Engineer: The binder is to cover a patch of strands and neighboring loops on the phage tail terminator-like protein from Brevundimonas.

The target sequence is: MQKVTDALLSRVGSLVLSPALPVAYPGLSFTPPAGGKYLTAEVFYNAPRWEGATSGRMDQGLLQITVVWPKGVATIQPITVADAVRSHFAKGTELFSNGRKVTVSQEPRIATPLIEDSRTLVPVTIPWVSA

The starting minibinder, 78 residues long, is: SAIYFSDEALRLFTRLQIFIQRLRERGLSAPDVAELRRLVREAFIKAVREGSPSAETIFNYVARKSPRFDDLRDFVLQ

The predicted pose of the binder on its target:
Amino acid sequence: MQKVTDALLSRVGSLVLSPALPVAYPGLSFTPPAGGKYLTAEVFYNAPRWEGATSGRMDQGLLQITVVWPKGVATIQPITVADAVRSHFAKGTELFSNGRKVTVSQEPRIATPLIEDSRTLVPVTIPWVSA
Amino acid sequence: SAIYFSDEALRLFTRLQIFIQRLRERGLSAPDVAELRRLVREAFIKAVREGSPSAETIFNYVARKSPRFDDLRDFVLQ
Repeated sequence: MQKVTDALLSRVGSLVLSPALPVAYPGLSFTPPAGGKYLTAEVFYNAPRWEGATSGRMDQGLLQITVVWPKGVATIQPITVADAVRSHFAKGTELFSNGRKVTVSQEPRIATPLIEDSRTLVPVTIPWVSA
Repeated sequence: SAIYFSDEALRLFTRLQIFIQRLRERGLSAPDVAELRRLVREAFIKAVREGSPSAETIFNYVARKSPRFDDLRDFVLQ
């Protein structure tokens, strides 16, 4: 589990945007920037299912990256960021941490923007597997 | 083999996580948020494996496992 989270969050950290956006990582303190533009990242693990008594375990889950943007800005802006995230985690991307392979198992899904009182959210959900 | 997540399943997952975050912002206690996240994740994966994830199925599971969350079914199902 730790190697999988390390691989996924390290991949988030390698995302290059112009301008760069800060990322709120799980378990770390984070102060939203004054401009209100940032990403959040969270890793969700599915309950394991044994593939049988004879073989190794398959871990699987979801990575959710949410683009946070200030209200009153054209939604194409945060959607463009979300598309960059989707491309960075395209289906079939392979990630490694200490010999553990993690594969993006399906094309990431960009959700319809959620308009809140002071901000817009664009969640991107990225399925992954690791054997 | 890995679970395949349909478009509908991924949409539901996103909706559920946002719902829980809104409850936290409205004052749901930290222990209740943690337990709710755990139960919803369990129910979601079980429902996907069984072929038909829905908010109703997930919150029926949640209410069965922890009856203090029974009221949430009305909020989610609208």

What kind of evidence is there?

Analyst: Every structure is computed, and every statement about binding comes from a prediction of the interface, not a measurement. Each round modifies the incumbent, the best design so far, and is compared with it.

Engineer: Round one makes F5I in the binder's opening loop and R11K in helix 1. What do the old residues touch?

Analyst: The starting design has no reliable placement on the target, so its contacts are unknown. With these substitutions, predicted affinity decreases. The variant is just as uncertainly placed, leaving the cause open.

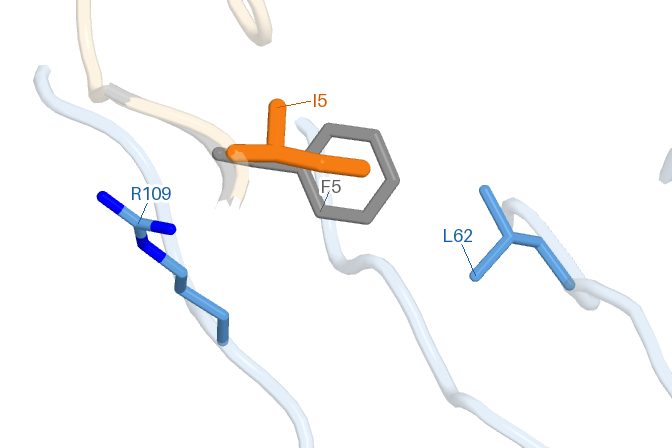
F5I near target Leu62 and Arg109, with the old binder laid onto the new pose; close-ups show old side chains in gray, new ones in orange and target residues in blue. Here and below, any dashes link polar atoms that lie close in one sampled model; the discussion ignores those that don't recur across predictions.

Engineer: What about F5M with F13L, in helix 1?

Analyst: Neither phenylalanine has known partners. The calculation disfavors the pair. Both substitutions remove an aromatic ring, but without a trustworthy pose neither can be blamed.

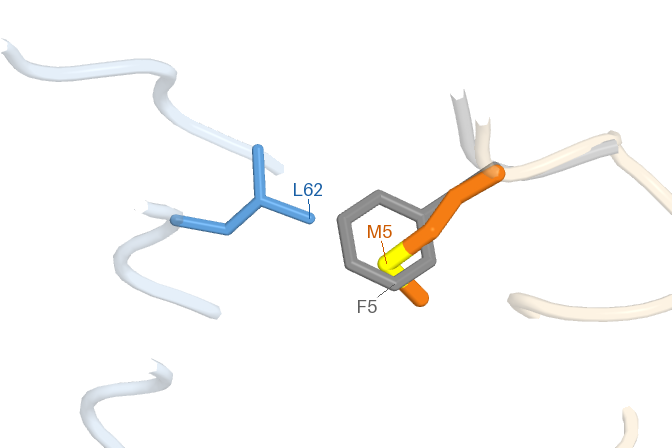
F5M near target Leu62, with the old binder superposed on the new pose.

Engineer: And Y4F, in the opening loop?

Analyst: Tyr4 has no established contacts. Predicted affinity is about the same without its hydroxyl. Phe4 rests against target Gln106, but the substitution is not kept.

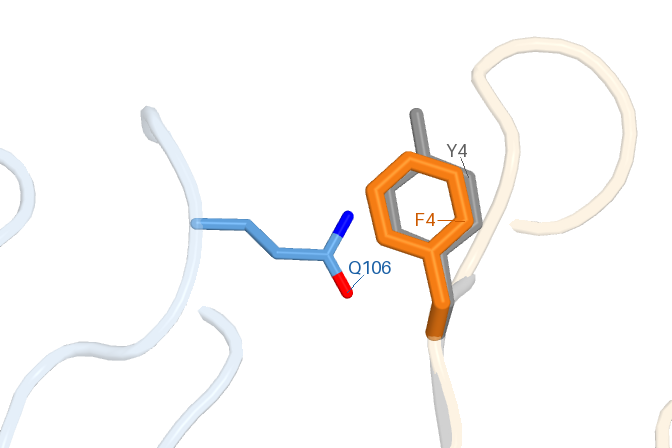
Y4F with target Gln106.

Engineer: D7K reverses a charge in helix 1. How does it fare?

Analyst: The surroundings of Asp7 are unresolved. Predicted affinity decreases. The negative charge may be useful, though no dependable pose shows why.

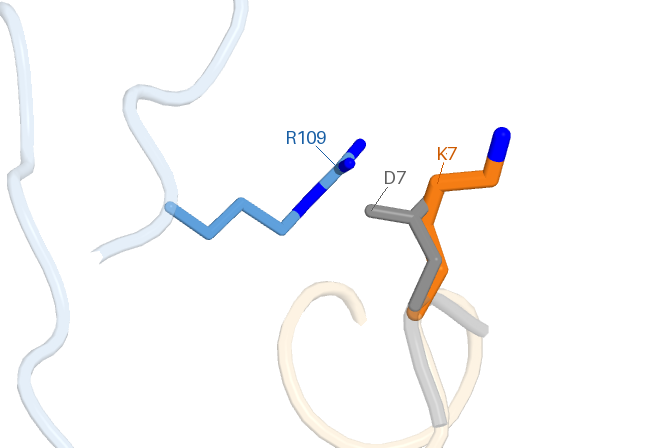
D7K with target Arg109.

Engineer: What does T14R do on the same helix?

Analyst: It replaces a small polar residue, whose partners are unknown, with a long, charged one. This is disfavored by the calculation. Size or charge could be responsible, but the placement is too uncertain to say.

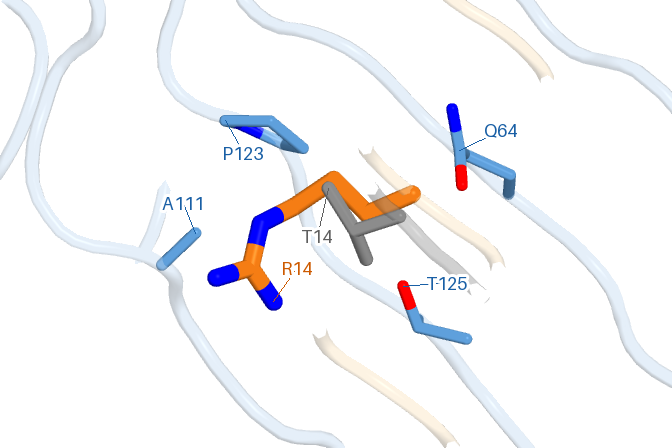
T14R with target Gln64, Ala111, Pro123 and Thr125.

Engineer: Round six combines R11L and F13I.

Analyst: Neither old residue has defined contacts. Predicted affinity holds roughly level. Leu11 grazes target Ala111 and Ile13 lies against target Leu62, but the starting design remains the incumbent.

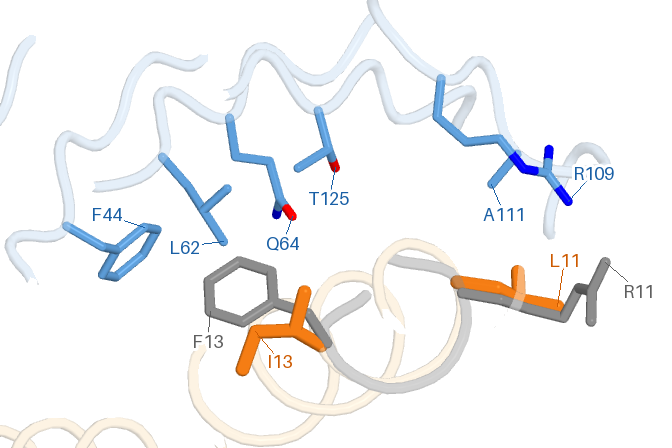
F13I and R11L with target Phe44, Leu62, Gln64, Arg109, Ala111 and Thr125.

Engineer: How about S1R, at the start of the chain, with D7Y?

Analyst: The partners of Ser1 and Asp7 are undetermined. The calculation shows no real preference, and the pose stays unsettled. Losing the charge of Asp7 is therefore not always costly, at least alongside S1R.

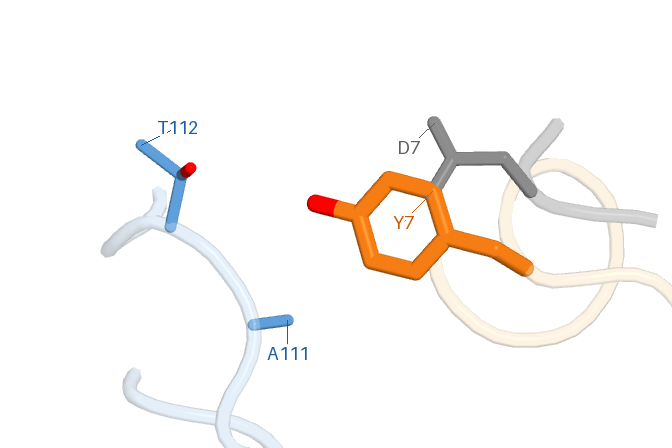
D7Y near target Ala111 and Thr112, with the old binder superposed on the new pose.

Engineer: And S1K with R49H, in helix 2?

Analyst: Binder Arg49, like Ser1, cannot be placed against the target. Predicted affinity is essentially unchanged, and no credible contacts emerge to interpret.

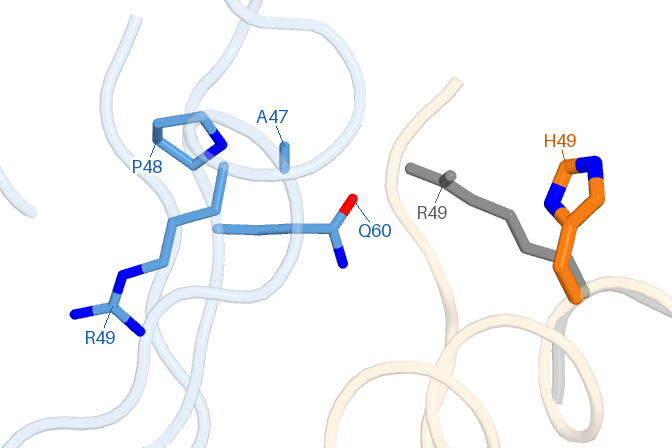
R49H with target Ala47, Pro48, Arg49 and Gln60.

Engineer: Round nine pairs T14W with R49D.

Analyst: Again the old contacts are unknown. The pair is disfavored and gives no reliable pose. Both large replacements for Thr14 appear in designs that do worse, suggesting limited room, although R49D could be responsible here.

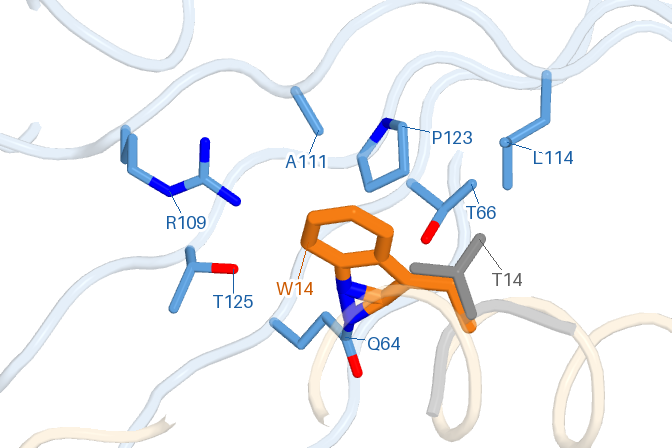
T14W near target Gln64, Thr66, Arg109, Ala111, Leu114, Pro123 and Thr125, with the old binder superposed on the new pose.

Engineer: What happens with A2V in the opening loop and R41H in helix 2?

Analyst: Ala2 and Arg41 have no assignable partners. Predicted affinity increases greatly, and this design becomes the incumbent. Val2 nestles against target Met58 and Val129. His41 lies against target Phe44 and Tyr45 and hydrogen-bonds to target Asn46. Valine offers more nonpolar surface, while histidine supplies a compact ring that can both pack and hydrogen-bond. Either may anchor the binder, and their contributions cannot be separated.

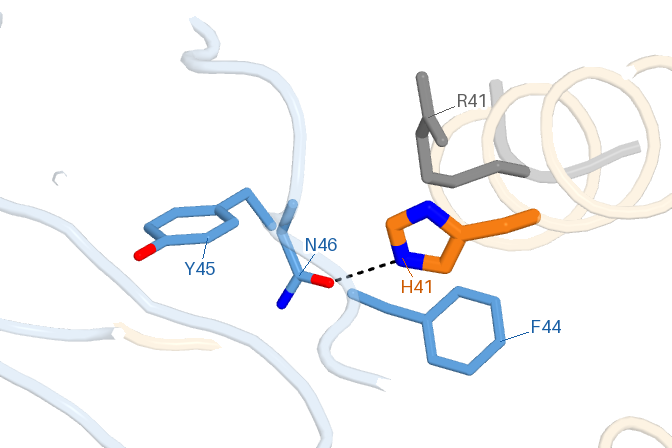
R41H with target Phe44, Tyr45 and Asn46.

Engineer: What does R11D do to that design?

Analyst: Binder Arg11 presses against target Arg109, putting two positive charges close together. The calculation favors the substitution, and it is carried forward. Asp11 forms a salt bridge with Arg109, so the likely reason is attraction replacing repulsion. Elsewhere, binder Thr14 gains a hydrogen bond to target Gln64, and a close approach of like charges between binder Arg49 and target Arg49 disappears.

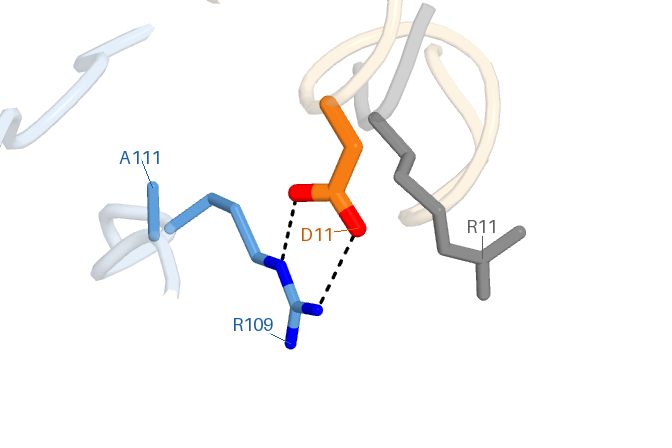
R11D with target Arg109 and Ala111.

Engineer: Round twelve makes I3N in the opening loop, plus D11Q.

Analyst: Binder Ile3 hydrogen-bonds through its backbone to target Gln60, and Asp11 holds the salt bridge. Predicted affinity decreases sharply. Asn3 keeps the backbone bond and adds packing and another hydrogen bond to Gln60. Gln11 hydrogen-bonds to target Arg109 and Thr112. Binder Phe5, Ile18 and Arg22 also gain contacts, with target Gln106, Pro123 and Glu116 respectively. Neutral hydrogen bonds may be a poor substitute for the charge pair, but losing the isoleucine could also matter.

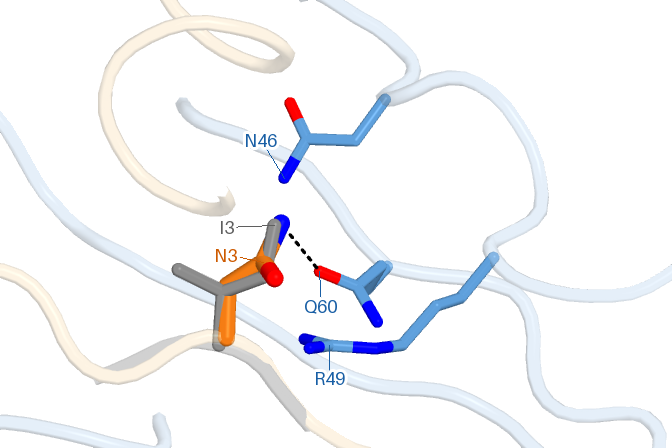
I3N with target Asn46, Arg49 and Gln60.

Engineer: What about Y4W with R49K?

Analyst: Binder Tyr4 rests on target Gln106. Binder Arg49 hydrogen-bonds to the backbone of target Ala47 and lies against target Arg49. The combination is disfavored. Trp4 still meets Gln106, but Lys49 has no persistent target contact. Binder Phe5 gains packing with Gln106, and His41 a hydrogen bond to the backbone of target Tyr45. Arginine's broad, flat tip may hold this loop better than lysine can, though the tryptophan's effect is not isolated.

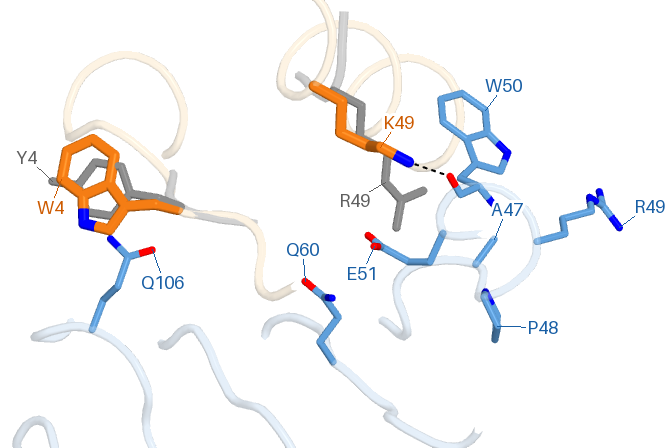
R49K and Y4W with target Ala47, Pro48, Arg49, Trp50, Glu51, Gln60 and Gln106.

Engineer: And I3M with D11E?

Analyst: The old residues provide the backbone bond to target Gln60 and the salt bridge to target Arg109. Predicted affinity decreases. Yet both interactions survive, Met3 packs against Gln60, and Glu11 and binder Thr14 reach target Ala111. Binder Ile18 also meets target Leu121 and Pro123. These contacts do not explain the loss. Longer, more flexible side chains may cost more to hold in place.

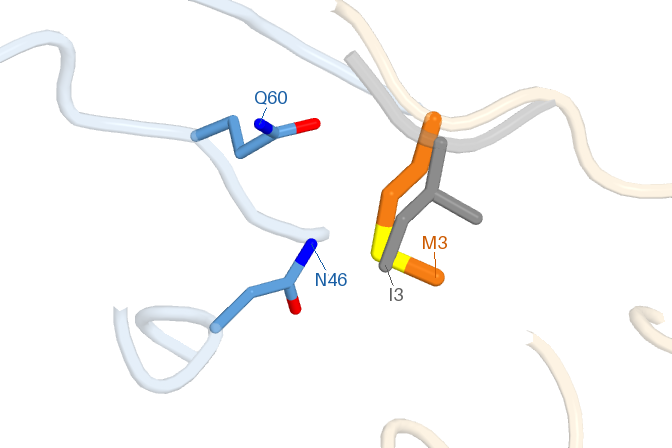
I3M with target Asn46 and Gln60.

Engineer: How does E25Y, in helix 1, compare?

Analyst: Binder Glu25 forms a salt bridge with target Arg119 but also sits near the negative target Glu116. Predicted affinity hardly moves, so the incumbent stays. Tyr25 makes no lasting contact. Perhaps the lost attraction and the relieved repulsion cancel.

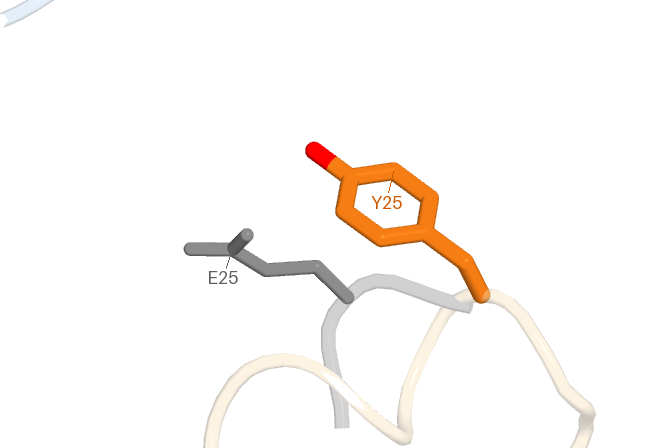
E25Y, with the old binder superposed on the new pose and no target residue close enough to draw.

Engineer: Round sixteen makes F19R in helix 1 and R37K in helix 2.

Analyst: Binder Phe19 has no sustained target contact, while Arg37 forms a salt bridge with target Glu42. The pair is favored by the calculation and is kept. Arg19 also stays off the target, Lys37 preserves the bridge, and binder Ile18 gains packing against target Leu121 and Pro123. Helix 1 may sit better, but that packing also appears in a disfavored design, so the contacts do not settle the cause.

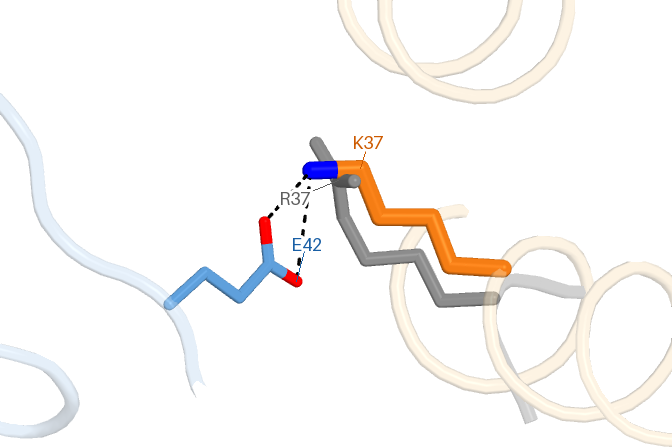
R37K with target Glu42.

Engineer: Which design is best overall?

Analyst: That one, carrying A2V, R11D, F19R, R37K and R41H. Its predicted affinity is far above that of the start, and its interface is modelled with confidence.

Its sequence is: SVIYFSDEALDLFTRLQIRIQRLRERGLSAPDVAELKRLVHEAFIKAVREGSPSAETIFNYVARKSPRFDDLRDFVLQ

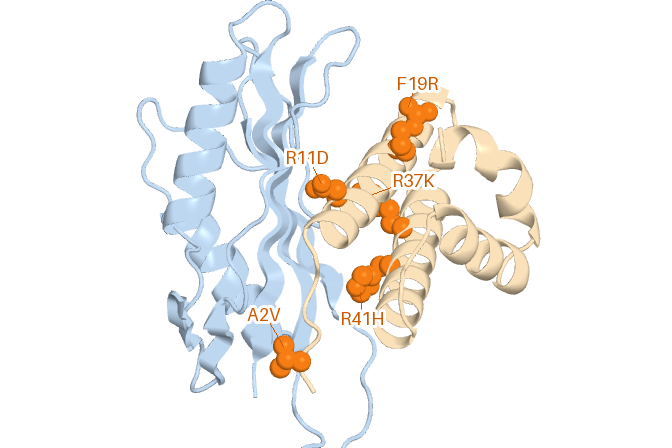
The final complex, with the target in pale blue, the binder in pale orange and side chains that differ from the start as orange spheres.

Engineer: So what does this target want from a binder?

Analyst: The predictions favor a nonpolar core with matched charges around it. The largest gain pairs a small hydrophobic residue, binder Val2, on target Val129 with a hydrogen-bonding ring, His41, at target Phe44, Tyr45 and Asn46. The clearest single lesson is a short acidic side chain at binder position 11, facing target Arg109, which binder Asp7 also bridges.

The final model suggests the remaining needs. Hydrophobic binder residues cover the strands: Phe5 on target Leu62 and Pro127, Phe13 on target Phe44 and Leu62, and Ile18 on target Leu114, Leu121 and Pro123. The small, polar binder Thr14 hydrogen-bonds to target Gln64 and Thr125, while the opening loop's backbone binds target Gln60 and Gln106. Positive binder residues Lys37 and Arg22 meet target Glu42 and Glu116, and binder Arg49 holds the backbone of target Ala47.

The predictions argue against positive charge facing target Arg109 and against bulk at binder position 14. More tentatively, since those substitutions come in pairs, they discourage replacing Ile3 or Asp11, or putting lysine at binder position 49. Extra contacts alone do not ensure higher predicted affinity.